Scientist: The target is a bacterial Activator of Hsp90 ATPase homologue 1/2-like C-terminal domain-containing protein: MKESDRIKVSVMVEAPLDFVWTCWVTPKHITQWNHASPDWHTPGATNDLKEDGRFSYRMEAKDGSVGFDFEGTYTEIKEKERIAFTLDDGRGVRVLFIPKEDGVLVEETFDPEEENSKELQRSGWQAILNSFKTYVESKNK

The starting design is a nanobody, numbered sequentially along its chain: QVQLQESGGGLVQPGGSLRLSCAASGTDSLLIDLGWYRQAPGKERELVASIMLFGAKFYAESVEGRFTISRDNVKNTLYLQMNSLKPEDTAMYYCRDFSSLSWGQGTQVTVSS

Structure prediction before any mutation:
């Protein structure tokens, strides 16, 4: 897919790089931040963080009425710098961890799916990043 | 404050088609995770179809291949295209926003000769 067709979202996390990385990759943390709204949660996560390793995050509405698995296979891991993976439908995702003076810029670039508008996808992925920022900063005190 | 209004129900013969619409609005939900439920007389509401974040879709086995969920993001409208309707599809159909857990008022679909 052309880079111009990909969607990019980002958030500035005011925390040390080591802690930002740990919160991103550790299942116990992932289950606390991985939701786009407060009426959803991630009751379980697994993460085999290596090339060709798999992750799986179970995402559910809190009332249990509906859920799905967000799953993929890692294609590149560069500790505390970059993660890339392919979702099970072939869509690619890249995550960058960019040190800044006052924190870490976390940037996701992903291939869009065809069911939702790009604007809706951007909003959903951004909301999860915002949840991540809030979680990490609350734990870094 | 999510508001959901269903429309497009009605009476149709077996084998016919209907398209249901759900106008969704609100300031306290992203309106990303939406779905259709139905409730036949004497039965509990059942999930019929949903469209969710990352492009995840679900269809109940009883409607797969016949019903299609979609959305018009310009109008903030969720659709359910129902083809090859059967008497067993007769129910009140409800739109739901899974992010706020809100329900619409429902629209009646009746499939009979």
């Amino acid at each position: 897919m052309k880079e111009s067709d990909r969607i990019k979202v980002s958030v500035m996390v005011e925390a040390p790089l080591d802690f930002v990385w740990t919160c991103w990759v550790t299942p116990k943390h992932i289950t606390q931040w991985n939701h786009a709204s407060p009426d959803w949660h991630t009751p379980g996560a697994t993460n085999d963080l290596k090339e060709d390793g798999r992750f799986s995050y179970r995402m559910e509405a809190k009332d249990g009425s509906v859920g799905f698995d967000f799953e993929g296979t890692y294609t590149e891991i560069k500790e505390k710098e970059r993660i890339a993976f392919t979702l099970d439908d072939g869509r690619g995702v890249r995550v960058l961890f960019i040190p800044k003076e006052d924190g870490v810029l976390v940037e996701e670039t992903f291939d869009p799916e065809e069911e939702n508008s790009k604007e809706l996808q951007r909003s959903g992925w951004q909301a999860i990043l915002n949840s991540f920022k809030t979680y990490v900063e609350s734990k870094n005190k | 404050q999510v508001q959901l209004q269903e429309s497009g129900g009605g009476l149709v013969q077996p084998g016919g088609s209907l398209r249901l619409s759900c106008a969704a609005s609100g300031t306290d939900s992203l309106l990303i995770d939406l779905g259709w439920y139905r409730q036949a007389p004497g039965k509990e509401r059942e999930l019929v179809a949903s469209i969710m974040l990352f492009g995840a879709k679900f269809y109940a086995e009883s409607v797969e291949g016949r019903f299609t969920i979609s959305r018009d993001n310009v109008k903030n409208t969720l659709y359910l295209q129902m083809n090859s309707l059967k008497p067993e599809d007769t129910a009140m159909y409800y739109c739901r926003d899974f992010s706020s857990l809100s329900w619409g008022q429902g629209t009646q679909v009746t499939v009979s000769s």

How does it sit?

Colleague: The structures and effects on binding all come from prediction, not measurement. The binder's CDR2 is central, setting F54 among the target's M59, F68, F70 and W125. CDR1 meets the target's W40, L120 and S123, while CDR3 reaches its loop residues S37, D39, W40 and D63.

Scientist: One mutant pairs L30T with F54K. L30 rests against the target's S123, and F54, besides filling that hydrophobic pocket, makes a backbone hydrogen bond to the target's R91. How would it fare?

Colleague: Likely far worse than the start, with no reliable pose. Putting a charge in an aromatic pocket is probably costly, though L30T may contribute.

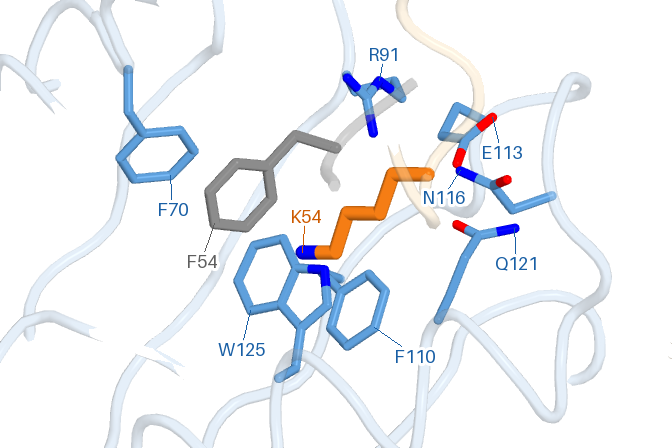
F54K overlaid on the earlier pose near the target's F70, R91 and W125, with the old side chain gray, the new one orange and target residues blue. The close-ups each come from a single predicted structure, whose polar contacts are dashed; the text goes by what most predictions agree on, which may be fewer bonds.

Scientist: L53 lies against the target's G124, and S100 grazes its D39. Do L53Y and S100T make a better binder?

Colleague: No, a far worse one is predicted, and its placement is uncertain. Tyrosine may be too bulky so close to the target's helix, but the swaps aren't separated.

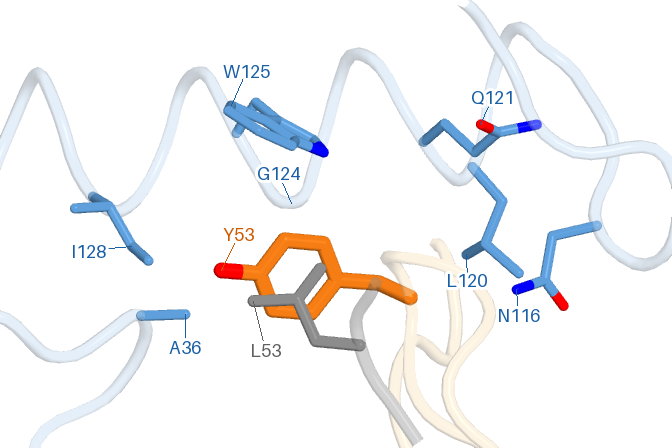
L53Y beside the target's L120, G124, W125 and I128.

Scientist: Take S100T with F98Y instead. F98 contacts the target's W40 and V66, and its backbone hydrogen-bonds to W40. Does that sacrifice binding strength?

Colleague: Yes, predicted strength drops. Y98 meets the target's A61 instead, and T100 has no lasting contact. Despite some new packing elsewhere, hydrogen bonds to the target's N116 and S65 disappear. The added hydroxyl may push the ring off its hydrophobic seat.

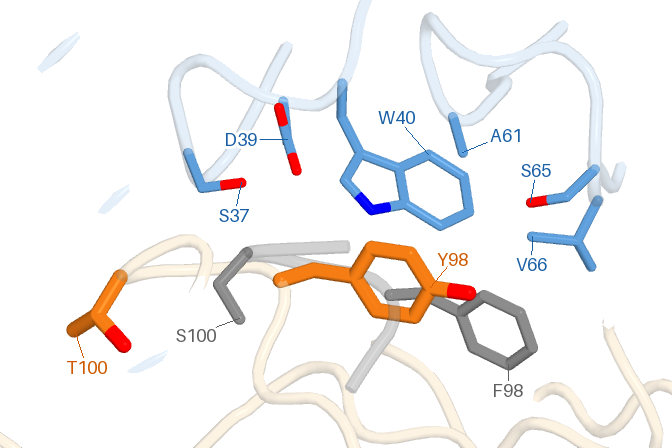
F98Y and S100T near the target's D39, W40, A61 and V66.

Scientist: I51 leans on the target's E115, and the backbone of S99 hydrogen-bonds to its S37. Do I51K and S99N disrupt association?

Colleague: No, predicted association is about unchanged, and the start remains the best design so far. K51 forms salt bridges with the target's E113 and E115, and N99 bonds to S37. But the binder's M52 and G55 lose their backbone bonds to the target's N116 and E113, so gains and losses may cancel.

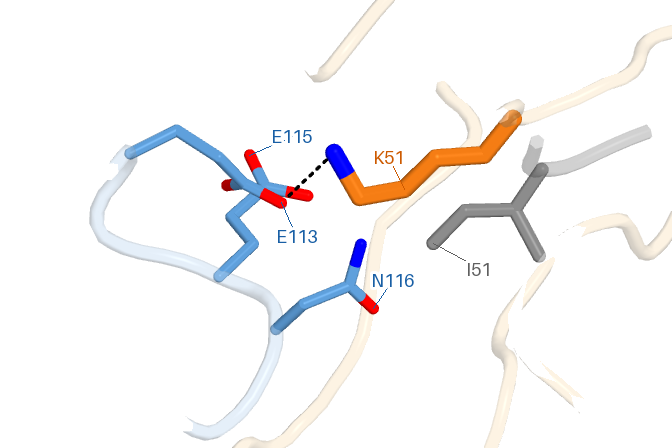
I51K beside the target's E113, E115 and N116.

Scientist: Would S99T alone, at that same contact with the target's S37, bind better or worse?

Colleague: Worse, by prediction. T99 only skims the target's S37 and D39, and the backbone bond is gone. Threonine's branch next to the backbone may fit this loop poorly.

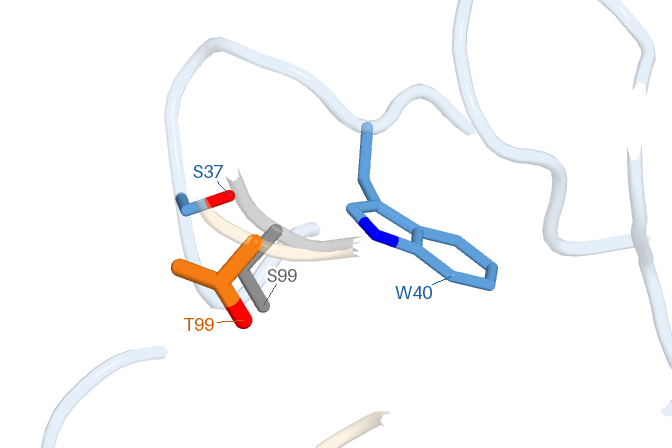
S99T near the target's S37 and W40.

Scientist: F54V changes the pocket residue, and S100N the one grazing the target's D39. Would that mutant improve our hit?

Colleague: No, a large setback is expected, with no dependable pose. Valine is hydrophobic but probably too short to replace the ring, though S100N could also matter.

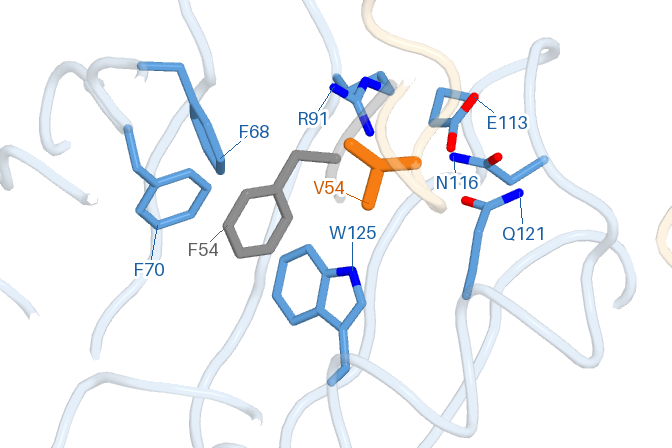
F54V overlaid on the earlier pose, with the target's F68, F70 and W125.

Scientist: M52 touches the target's V66 and F68, with a backbone bond to N116. How would M52L fare together with S99D, at the S37 contact?

Colleague: Likely far worse, and the binder finds no convincing position. Leucine's branching might fit badly, or the added negative charge might be unwelcome. This mutant can't tell us which.

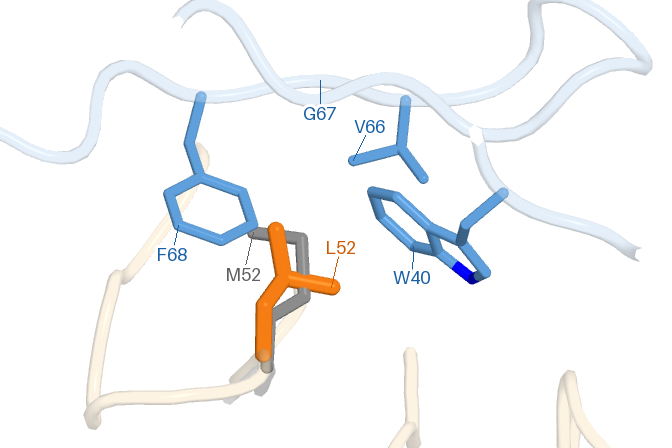
M52L beside the target's W40, V66, G67 and F68.

Scientist: Do F54S in the pocket and S100Y by the target's D39 make a better binder?

Colleague: No, the prediction is far worse, again without a trustworthy pose. Serine would leave the pocket largely empty, a plausible cause, although the tyrosine's effect is unknown.

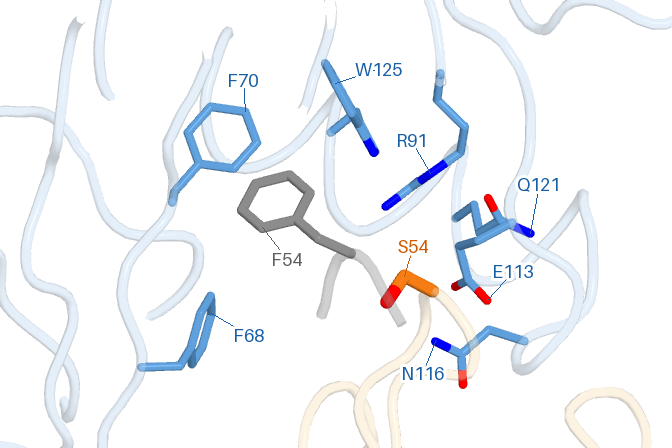
F54S overlaid on the earlier pose, with the target's F68, F70 and W125.

Scientist: Now M52F and L53Q, where methionine meets the target's V66 and F68 and leucine meets G124. Is strength sacrificed?

Colleague: No, predicted strength improves, making this the best design so far, and both swaps carry forward. F52 keeps methionine's contacts and adds the target's W40, while Q53 hydrogen-bonds to the backbone of G124. A ring suits those aromatic neighbors, and an amide suits glycine's accessible backbone, so either or both could be responsible.

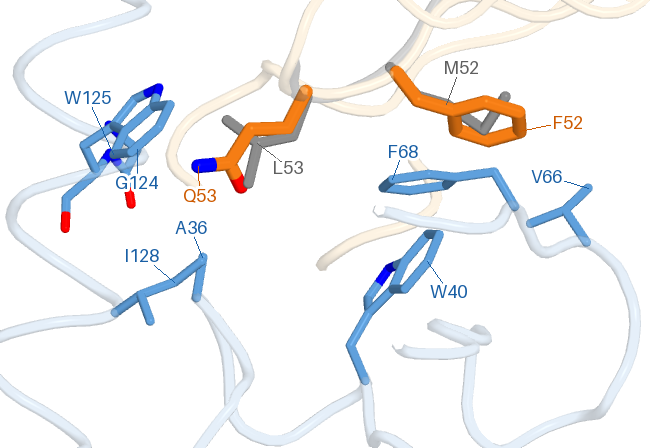
M52F and L53Q with the target's W40, V66, F68 and G124.

Scientist: In that design, F58 has no consistent target contact, and S99 only brushes the target's S37, D39 and W40. Do F58K and S99D disrupt association?

Colleague: Yes, severely in the prediction, leaving no reliable pose. The contacts don't explain it. F58 might support the binder's own loop, or aspartate might be unsuitable in these surroundings.

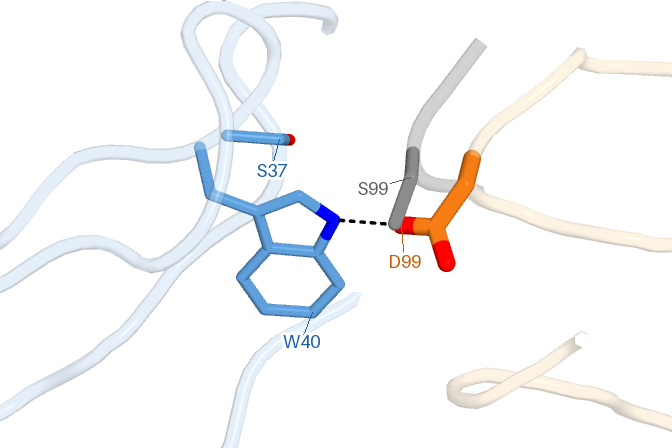
S99D near the target's S37 and W40.

Scientist: F52 spans the target's W40, V66 and F68, and F54 occupies the pocket. Would F52D with F54Y bind better or worse?

Colleague: Far worse than the best design so far, as modelled, with no settled placement. Both swaps bring polar groups to hydrophobic surfaces. The charge looks harsher, so this says little about tyrosine alone.

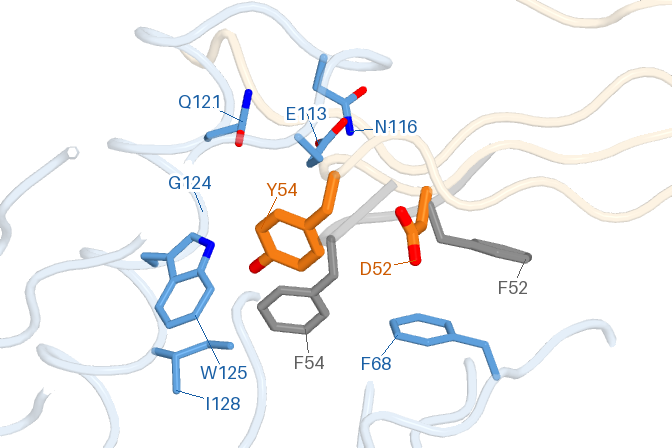
F54Y and F52D overlaid on the earlier pose, with the target's F68, N116 and W125.

Scientist: L30 sits against the target's S123, and I51 now just brushes its E115 and N116. Would L30F with I51V improve our hit?

Colleague: No, a large setback is predicted. F30 contacts the target's L120 instead, and V51 only grazes N116. The larger ring may sit awkwardly against the helix, but these modest changes don't explain so large a drop.

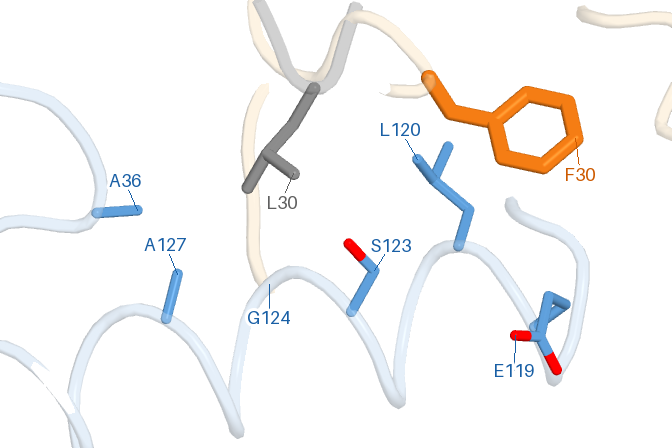
L30F near the target's A36, L120, S123 and A127.

Scientist: A56 touches the target's F68, and S100 still skims D39. How would A56V with S100I fare?

Colleague: Likely far worse. V56 keeps the F68 contact, and I100 holds none. The binder's N73 gains contacts, but its L30 leaves the target's S123, and its F52 and G55 lose their backbone bonds to N116 and E113. Valine's branching may distort CDR2, though I100 could share the blame.

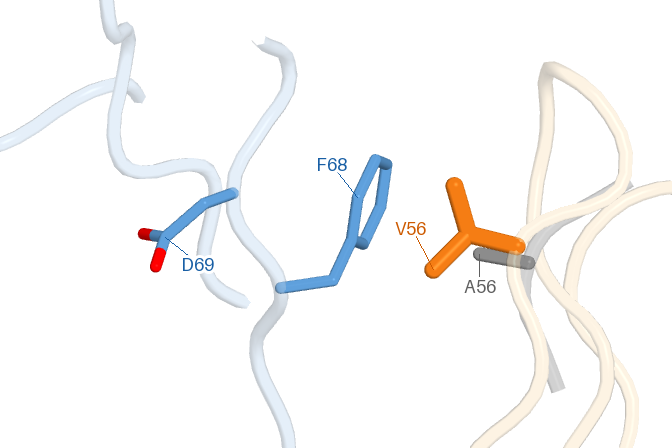
A56V beside the target's F68 and D69.

Scientist: D33 rests on the target's W40, which S99 only brushes. Do D33N and S99D make a better binder?

Colleague: Yes, according to the prediction, and both carry forward into the best design so far. N33 keeps its contact, and D99 hydrogen-bonds to W40. The binder's L30 moves from the target's S123 to A36, and its L101 regains D39. The earlier S99D mutants kept D33, so perhaps this acidic region tolerates moving a negative charge better than adding one. Alternatively, their partner swaps were the problem.

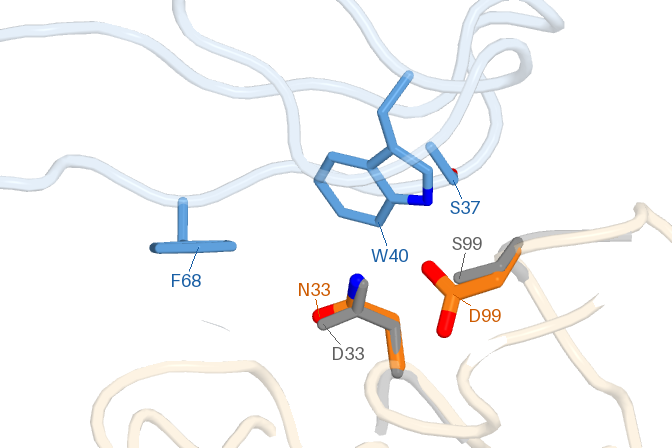
S99D and D33N with the target's S37, W40 and F68.

Scientist: I32 contacts the target's L120, and G55 makes a backbone bond to E113. Do I32S and G55A sacrifice strength?

Colleague: Yes, predicted strength falls. S32 hardly reaches L120, and A55 touches E113 without the bond. The binder's F52 also loses its backbone bond to the target's N116. Serine probably offers too little hydrophobic surface, and the turn may need glycine's flexibility.

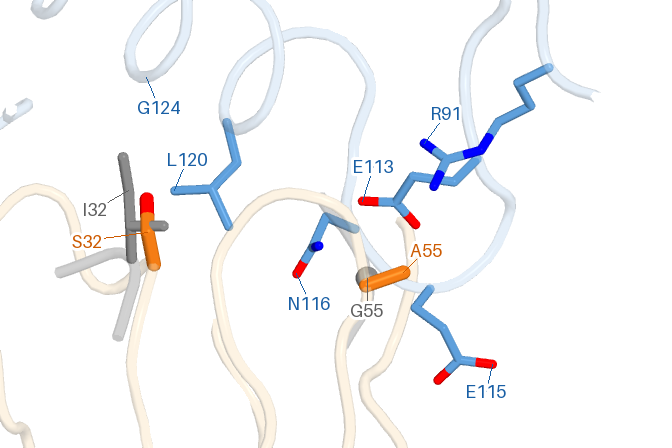
G55A and I32S near the target's E113, N116 and L120.

Scientist: Does A56K alone, where alanine touches the target's F68, disrupt association?

Colleague: No, predicted association is promoted, and the swap is kept. K56 still lies against F68 and adds a hydrogen bond to the backbone of the target's D69. Unlike valine, lysine is unbranched, and it seems long enough to run along the ring and place its amine beyond.

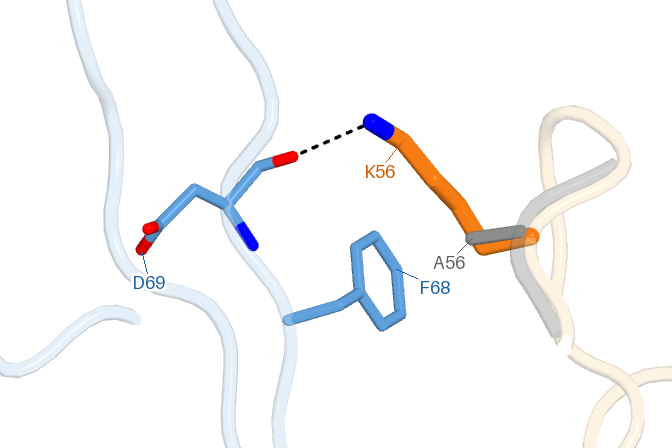
A56K beside the target's F68 and D69.

Scientist: Which design is best overall?

Colleague: That one, carrying D33N, M52F, L53Q, A56K and S99D. It is predicted to bind far better than the start, with a confidently modelled interface: QVQLQESGGGLVQPGGSLRLSCAASGTDSLLINLGWYRQAPGKERELVASIFQFGKKFYAESVEGRFTISRDNVKNTLYLQMNSLKPEDTAMYYCRDFDSLSWGQGTQVTVSS

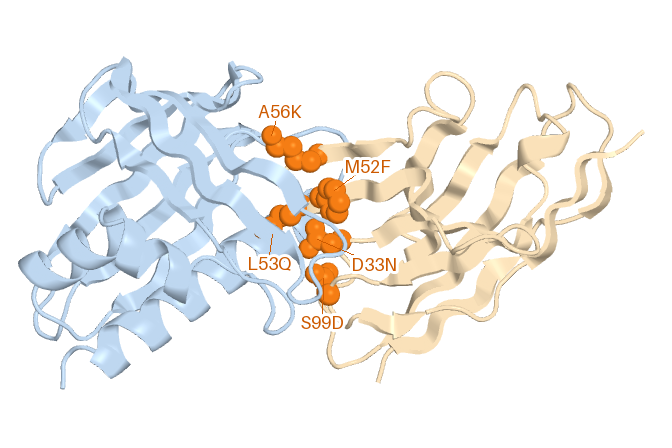
The final complex, with the target pale blue, the binder pale orange and side chains that differ from the start as orange spheres.

Scientist: So what does this target want from a binder?

Colleague: The predictions favor an aromatic core: the binder's F54 among the target's M59, F68, F70 and W125, with F52 and F98 against its W40 and V66. Every mutant replacing F54 does far worse, though each carries a second swap.

Around that core, they favor polar side chains that reach the target's backbone, Q53 to G124 and K56 to D69, with the lysine's benefit shown on its own. They also favor the binder's N33 and D99 as a pair near the target's W40. The best design retains I32 against the target's L120, G55 bonded to E113, and salt bridges from K57 and R96 to the target's E115 and D63.

They disfavor threonine at binder position 99. Less certainly, since those swaps come in pairs, they argue against small or charged residues at 54, aspartate at 52, tyrosine at 53 or 98, and changes that cost CDR2 its backbone hydrogen bonds.